# Designing a minibinder against a bacterial GNAT family N-acetyltransferase

Our target was a bacterial GNAT family N-acetyltransferase: METKIIRIRQLELSDTSQLAALANNKNIWDNLRDYFPHPYTQNDAKFFIELSGKQKPTHNFAVEFNGELCGVVGLVAQKDVYKKTAEIGYWIGEGFWGKGIASEAVRLLTAYGFSVLGFVRIFSGVFEYNIASMKVLEKSGFKKEAIFKDAIYKNGKIYNEHRYYLLNREHAV

The starting minibinder was: MKFESEEEMDKFFEENYDKIKEFLKEQGSGESDDEISDILDLFIKYYRKGISLSTALYYFLFF

The predicted pose of the binder on its target:
């Protein structure tokens, strides 16, 4: 009988090789900002892990499925008048797709973002061709609020960006 | 920005450390002086190991 245990935890340097192996995948990179490394090296993983450990409290977490590292979920605090807002981002290794991992990781991190970090609003931008991520956000309780027209330049092409949000005052439902 | 040698890179960061630190402090969310120094030292460490400048600065600025 298989159990499905999805957890988020602090990143550790022992994650380096698995993190780099999972992240070094163009099918993941195609759905992320160009600043996400591609190819993704072990030094990229070490830097990210060590940087995450310097943030207090940490906003970036390893995702585990049945004890196995399978991805990352994180929050980016916004600045100035937006300081009570965070952006949520995530990626899951391709071999772990289609298992409900991303939506559960997003739910866990949004609960942490609201209850521990004190944000009132969490948002995500999704490239228009990334239908799977839109479903993940919707399953996690996010609602679409906008389509930013021609906002994305990726792989030499222009795309729309779909914007999703979740509010702390609505999250308890 | 590209350095032609490790010596040139070392000299650049030695000479500009405080200015880079002040810039990063202005971009941050109220981090202490020691916290900014720790992050800058980490950035320099991994930049020497070949992470791209734009990738490192993006992570640093948006963490």
């Amino acid at each position: 009988m298989e159990t499905k245990i999805i957890r988020i935890r602090q990143l550790e340097l022992s994650d380096t090789s698995q993190l780099a192996a999972l992240a070094n995948n163009k099918n993941i990179w195609d759905n992320l900002r160009d600043y996400f490394p591609h190819p993704y090296t072990q030094n990229d993983a070490k830097f990210f892990i060590e940087l995450s450990g310097k943030q207090k409290p940490t906003h970036n977490f390893a995702v585990e499925f049945n004890g196995e590292l399978c991805g990352v979920v994180g929050l980016v605090a916004q600045k100035d008048v937006y300081k009570k807002t965070a952006e949520i981002g995530y990626w899951i290794g391709e071999g772990f797709w289609g298992k409900g991992i991303a939506s559960e990781a997003v739910r866990l991190l949004t609960a942490y973002g609201f209850s521990v970090l004190g944000f009132v609003r969490i948002f995500s931008g999704v490239f228009e061709y990334n239908i799977a991520s839109m479903k993940v956000l919707e399953k996690s309780g996010f609602k679409k609020e906008a389509i930013f027209k021609d906002a994305i330049y990726k792989n030499g092409k222009i795309y729309n960006e779909h914007r999703y949000y979740l509010l702390n005052r609505e999250h308890a439902v | 920005m590209k350095f032609e040698s490790e010596e040139e890179m070392d000299k650049f960061f030695e000479e500009n450390y405080d200015k880079i630190k002040e810039f990063l402090k202005e971009q941050g969310s109220g981090e202490s002086d020691d916290e900014i120094s720790d992050i800058l030292d980490l950035f320099i460490k991994y930049y020497r190991k070949g992470i791209s400048l734009s990738t490192a600065l993006y992570y640093f600025l948006f963490f």

Every structure and binding effect you will meet here was computed rather than measured.

## The loops and their flanking helices

The first mutant, Gly28Asn+Phe43Pro, sent computed binding far down. Binder Gly28, in a loop, had grazed target Lys79, and Phe43, in helix 2, had grazed target Phe47. Now the binder could not be placed reliably, perhaps because proline disrupted the helix.

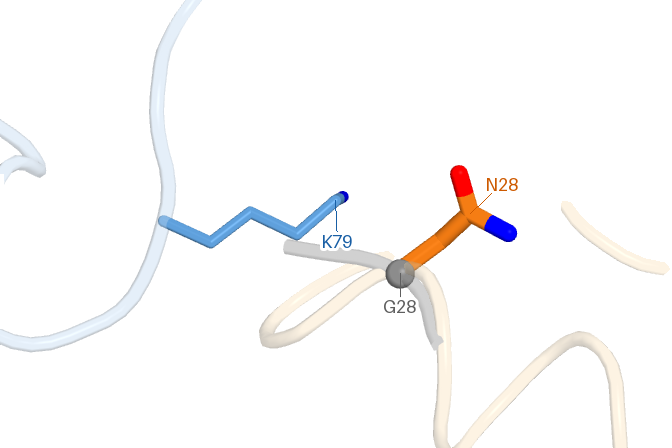
Gly28Asn is overlaid on the earlier pose near target Lys79, with the old side chain gray, the new one orange and target residues blue. Dashes in these pictures mark polar contacts in a single prediction; the discussion ignores those that don't recur across predictions.

Tyr58Glu+Phe62Gly, also made from the starting design, was a much poorer predicted binder. Binder Tyr58, in helix 3, had hydrogen-bonded to target Arg33 and rested against Tyr35, while Phe62, in the tail, had met target Val76. With both rings gone, no convincing complex emerged.

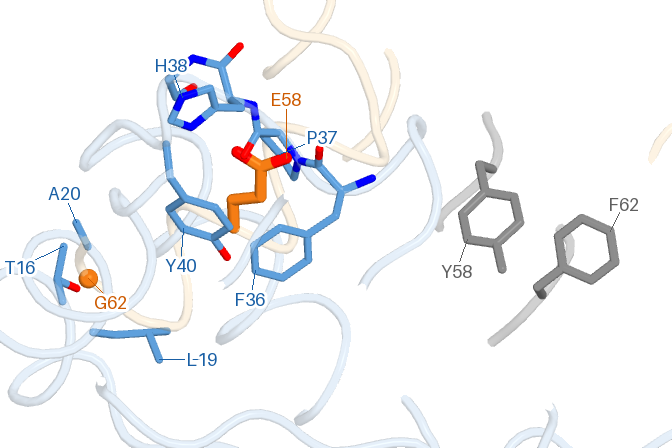
Tyr58Glu+Phe62Gly is overlaid on the earlier pose, with target residues including Phe36, Pro37 and Tyr40.

With Gln27Glu+Ala56Met, the modelled interaction got stronger. Binder position 27, in helix 1, kept its backbone hydrogen bond to target Lys79. Position 56, in helix 3, still met target Phe47, where the longer methionine may have fitted more snugly. Binder Tyr59 also gained a hydrogen bond to target Tyr40. This mutant became the incumbent, the design to build on and beat.

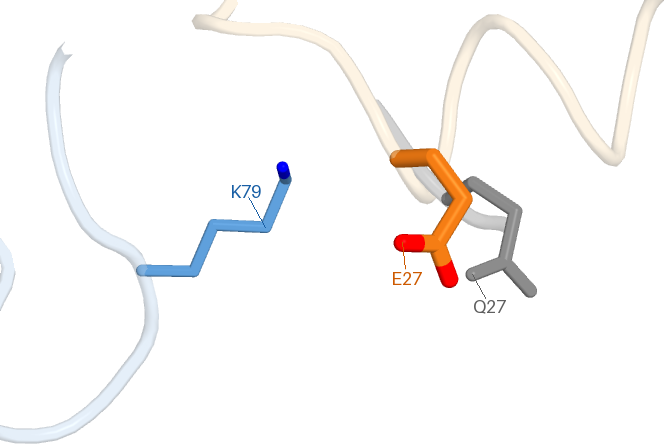
Gln27Glu is shown beside target Lys79.

Glu22Lys+Phe62Gly was predicted to be beneficial, and both replacements were carried forward. Position 22, in helix 1, had no lasting target contact either way. Binder Phe62 had by now settled against target Arg33, whereas glycine only brushed His59 and Val76. Elsewhere, binder Ser29 gained a hydrogen bond to target His59, as did Glu31 and Thr55 to the target backbone. Since Phe62Gly was acceptable here, Tyr58Glu looked the likelier cause of the earlier loss.

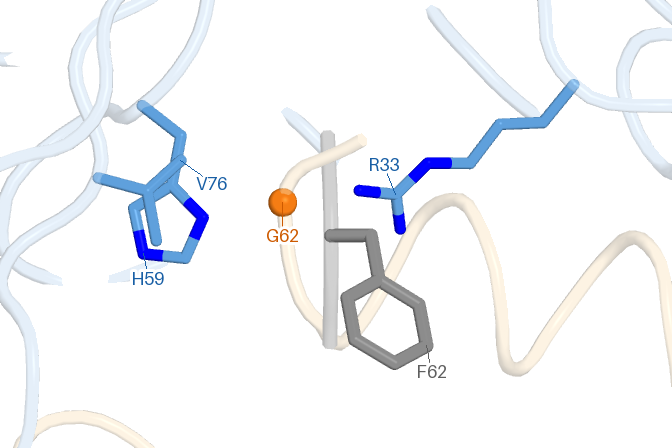
Phe62Gly is shown with target Arg33, His59 and Val76.

Computed binding went down sharply with Phe43Thr+Ser54Ile. Binder Phe43 had leaned on target Phe47, and Ser54 on target Tyr35; the mutant had no dependable placement. Losing an aromatic pairing might explain that, but so might crowding at position 54.

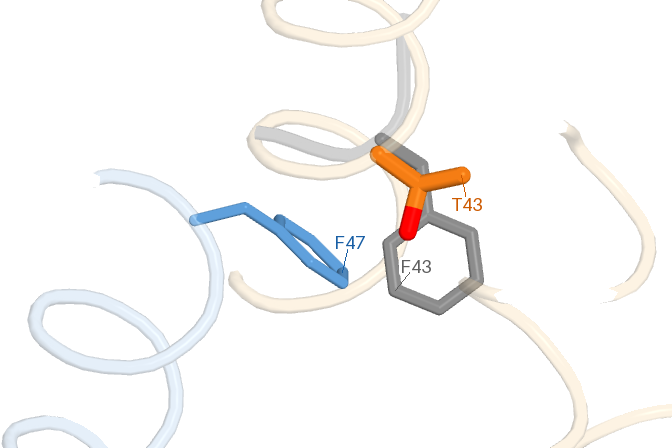
Phe43Thr is shown beside target Phe47.

Glu31Met+Ile39Leu was expected to be a weaker binder. Methionine gave up the loop's hydrogen bond to the backbone of target Lys56. In helix 2, leucine only skimmed target Leu51 and Lys54, where isoleucine had sat firmly, so side-chain branching may have mattered.

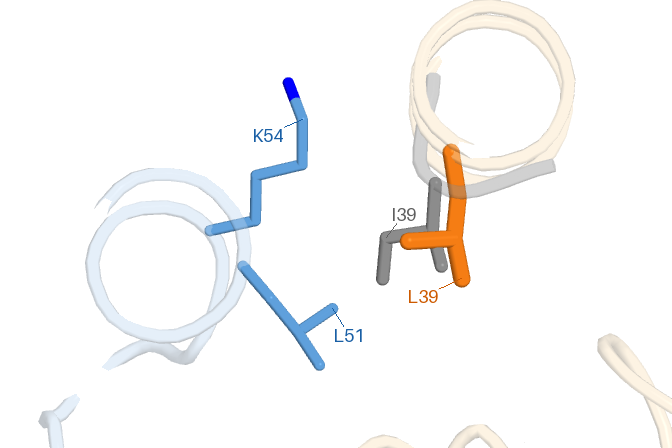
Ile39Leu is shown with target Leu51 and Lys54.

For Tyr47Ala+Ile51Val, computed binding went up, giving us a new incumbent. Binder position 47, in helix 2, made no persistent target contact before or after. In the next loop, valine kept isoleucine's contact with target Asn43 but not Asp44, and binder Lys49 gained a backbone hydrogen bond to that asparagine. Perhaps the smaller side chains let this corner settle.

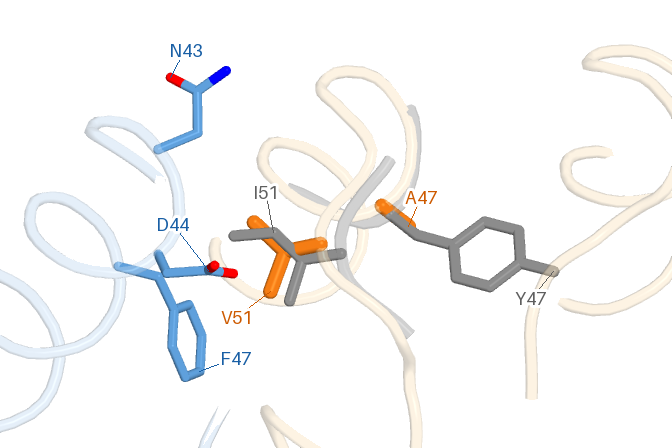
Tyr47Ala+Ile51Val is shown with target Asn43, Asp44 and Phe47.

## The loop beside target Lys56

Glu31Tyr+Ser32Thr was predicted to be neutral. Binder Glu31 now touched the target only lightly, whereas tyrosine lay against target Gln55 and Lys56 and hydrogen-bonded to the latter's backbone. Position 32 stayed uninvolved. However, binder Gly28 and Ser29 lost their hydrogen bonds to target Lys79 and His59, so gains and losses may have cancelled.

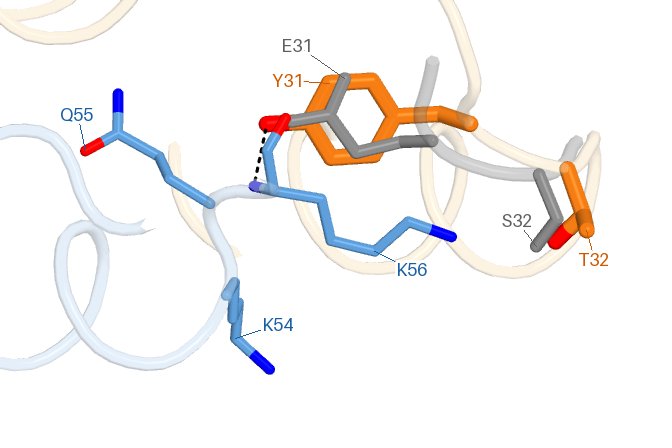
Glu31Tyr+Ser32Thr is shown with target Lys54, Gln55 and Lys56.

Met9Arg+Glu31Tyr left the modelled interaction about the same, and the incumbent stayed. Neither residue at position 9, in helix 1, engaged the target, and the tyrosine brought the same exchange of contacts. Twice, then, a better-connected side chain had failed to improve the whole design.

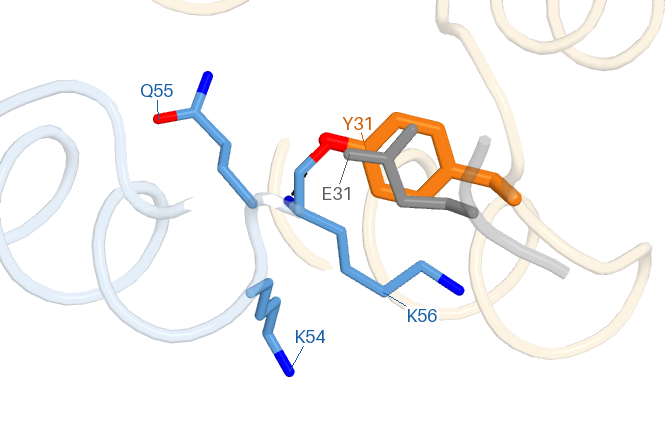
Glu31Tyr is shown with target Lys54, Gln55 and Lys56.

## Helix 2 and its surroundings, facing the target helix

Leu42Phe+Tyr46Val was predicted to be strongly deleterious. Binder Leu42 had nestled among target Phe47, Glu50, Leu51 and Lys54. One turn along, binder Tyr46 had covered target Lys46 and Phe47 and hydrogen-bonded to Glu50. Enlarging one while shrinking the other plausibly spoiled the fit, and the binder's position became uncertain.

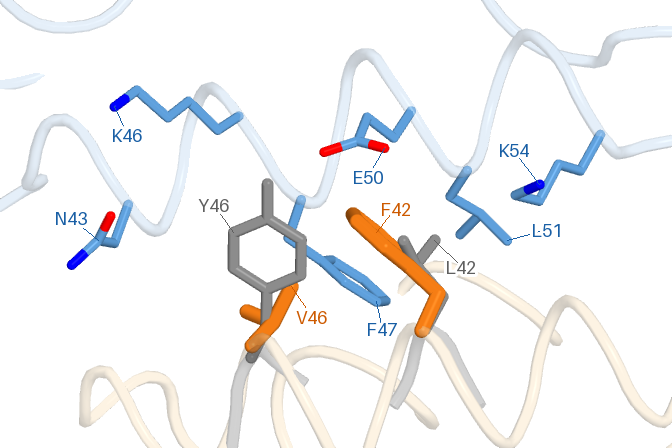
Leu42Phe+Tyr46Val is overlaid on the earlier pose, with target residues including Lys46, Phe47, Glu50 and Leu51.

The modelled interaction got much weaker with Glu35Trp+Leu42Ala. Tryptophan traded a salt bridge with target Lys56 for a hydrogen bond to the backbone of target Lys54. Alanine scarcely reached leucine's old partners, probably leaving hydrophobic surface uncovered.

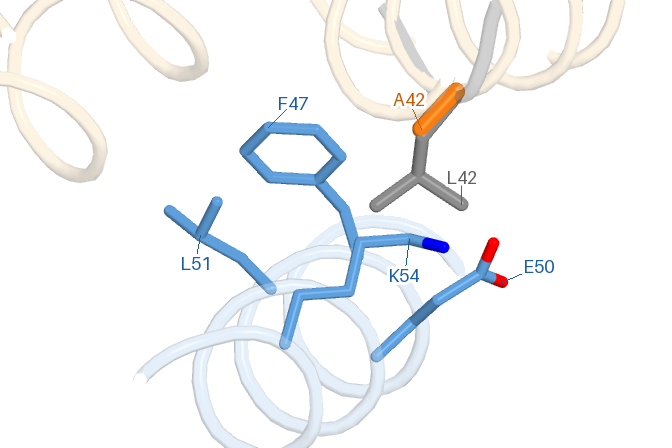
Leu42Ala is shown with target Phe47, Glu50, Leu51 and Lys54.

Glu35Gln+Leu42Asn was a far poorer predicted binder, with no trustworthy bound arrangement. Here sizes hardly changed, but chemistry did. Glutamine removed the charge that had paired with target Lys56, and asparagine offered a polar amide to a largely greasy patch.

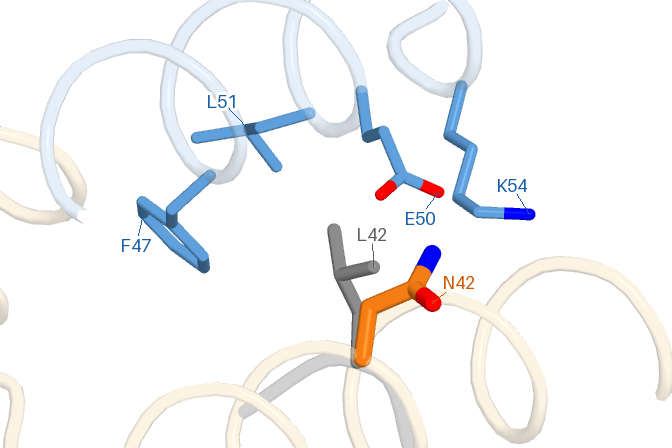
Leu42Asn is overlaid on the earlier pose with target Phe47, Glu50, Leu51 and Lys54.

With Leu42Tyr+Phe60Leu, computed binding went down steeply, and the complex could not be modelled with confidence. Binder Phe60, in helix 3, had rested on target Leu51 and hydrogen-bonded through its backbone to target Gln55. Both replacements thus altered partners of the same target leucine, and either could have been responsible.

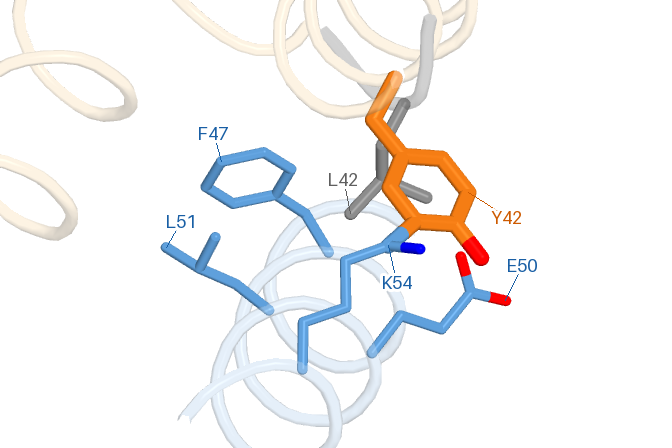
Leu42Tyr is shown with target Phe47, Glu50, Leu51 and Lys54.

Tyr46Asp+Lys49Met was expected to be a much weaker binder. Binder Lys49 had lain against target Asn43, and Tyr46 had hydrogen-bonded to target Glu50. No clear binding mode remained to inspect, but aspartate would remove the ring and could repel that glutamate.

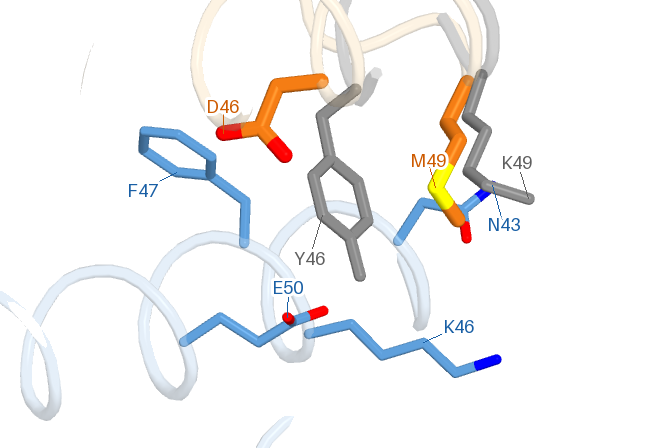
Tyr46Asp+Lys49Met is overlaid on the earlier pose with target Asn43, Lys46, Phe47 and Glu50.

Leu42His+Leu61Trp made the modelled interaction far weaker. The more polar histidine retained only target Phe47 among leucine's partners, and binder position 61 went from brushing target Val76 to brushing Leu51. The whole binder shifted, losing its salt bridge to target Lys56.

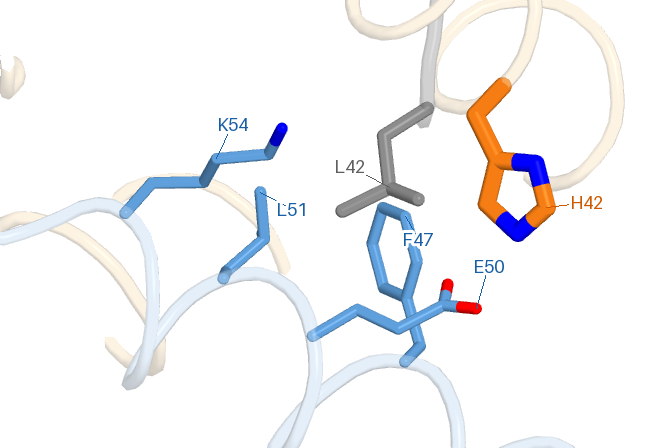
Leu42His is shown with target Phe47, Glu50, Leu51 and Lys54.

Leu42Asp+Phe63Tyr was predicted to be deleterious. Aspartate formed a salt bridge with target Lys54, but sacrificed leucine's packing and sat near the like charge of target Glu50. The binder's terminal Phe63 had lain across target strand residues Gly74, Val76, Glu87, Ile88 and Gly89. Tyrosine met target Arg33 and Val76 instead, possibly because its hydroxyl suited the original site poorly.

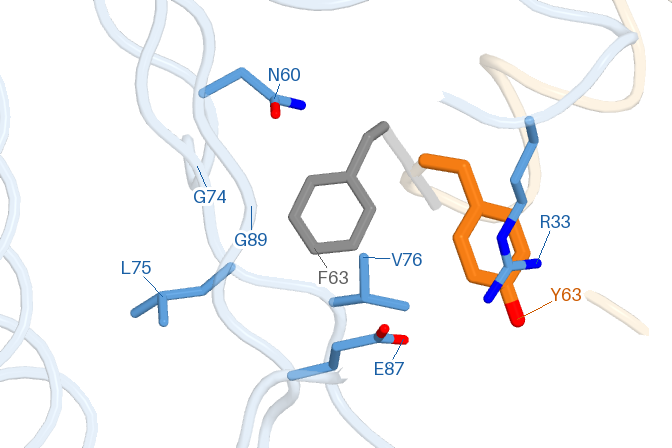
Phe63Tyr is shown with target residues including Arg33, Gly74, Val76, Glu87 and Gly89.

Computed binding went far down for Glu35Lys+Val51Ser, which found no reliable seat on the target. Reversing the charge probably turned attraction to target Lys56 into repulsion, while serine removed the nonpolar group that had touched target Asn43.

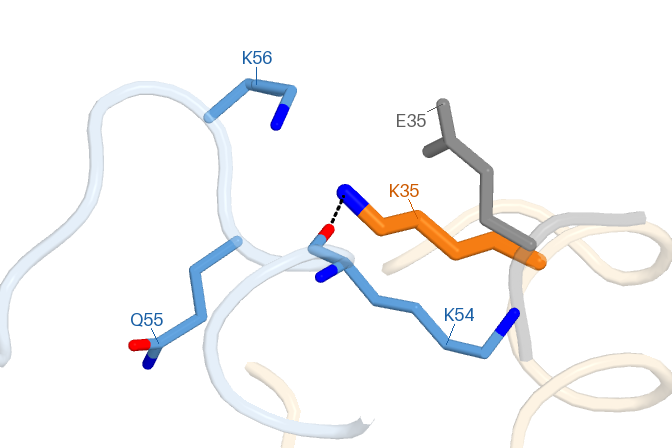
Glu35Lys is shown with target Lys54, Gln55 and Lys56.

Asp38Ala+Lys45Arg left computed binding essentially unchanged and was not kept. Binder position 38 only grazed target Lys54 in either form, and arginine preserved the salt bridge to target Glu50. Apparently either positive side chain could serve.

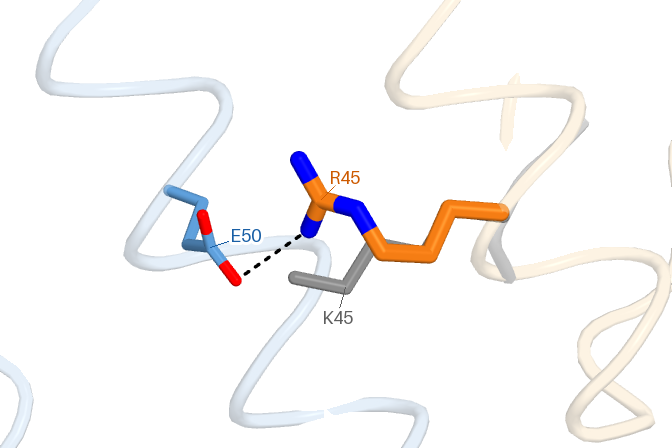
Lys45Arg is shown beside target Glu50.

Gly28Ala+Leu42Trp was a poorer predicted binder. Alanine lost glycine's backbone hydrogen bond to target Lys79. Tryptophan kept leucine's partners and added a hydrogen bond to target Glu50, yet binder Ser29, Glu35 and Ile39 each lost a contact. Either the bulky ring or the stiffer loop may have disturbed them.

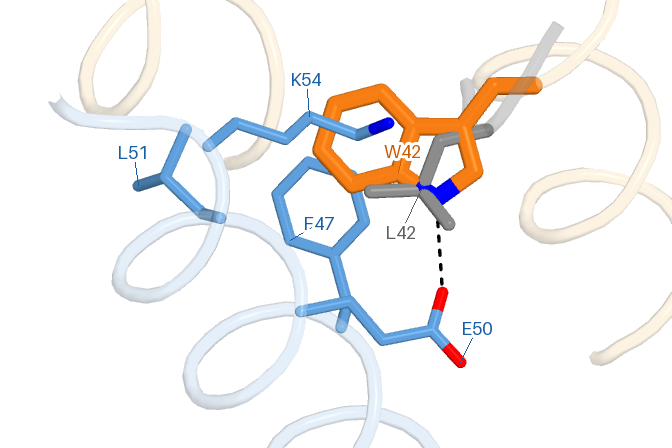
Leu42Trp is shown with target Phe47, Glu50, Leu51 and Lys54.

## The whole interface

The best design carried Glu22Lys+Gln27Glu+Tyr47Ala+Ile51Val+Ala56Met+Phe62Gly. It was a far better predicted binder than the start, with a confidently modelled interface.

Its sequence was: MKFESEEEMDKFFEENYDKIKKFLKEEGSGESDDEISDILDLFIKYARKGVSLSTMLYYFLGF

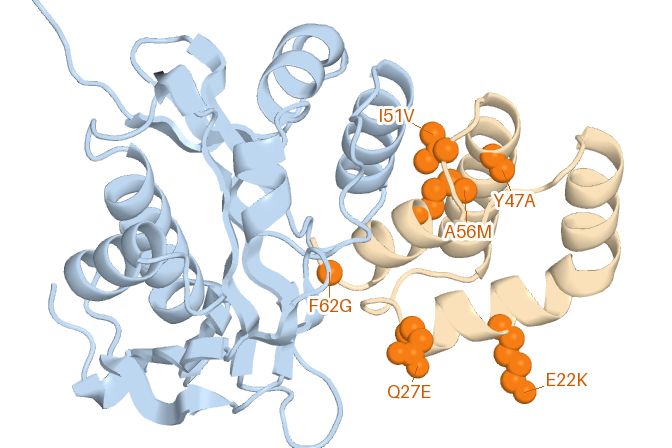
The final complex is shown with the target pale blue, the binder pale orange and side chains that differ from the start as orange spheres.

So what did this target want? Replacements came in pairs, so individual preferences remained inferences. The predictions favored hydrophobic cover for the target helix around Phe47 and Leu51, supplied by binder Ile39, Leu42 and Met56 and the rings of Phe43, Tyr46, Tyr59 and Phe60. They also favored complementary charges alongside: an acid at binder position 35 for target Lys56, and lysine or arginine at 45 for target Glu50.

At the edges, the favored design placed Tyr58 against target Arg33 and Tyr35, and Phe63 on the target strands. It had small residues at binder positions 47, 51 and 62, and its residues 27 to 29 hydrogen-bonded to target Lys79 and His59.

The predictions argued against proline in helix 2, acids in place of binder Tyr46 or Tyr58, and like charges facing target Glu50 or Lys56. Most consistently, they favored keeping binder Leu42: every mutant that made it smaller, larger, polar or charged was expected to be a weaker binder.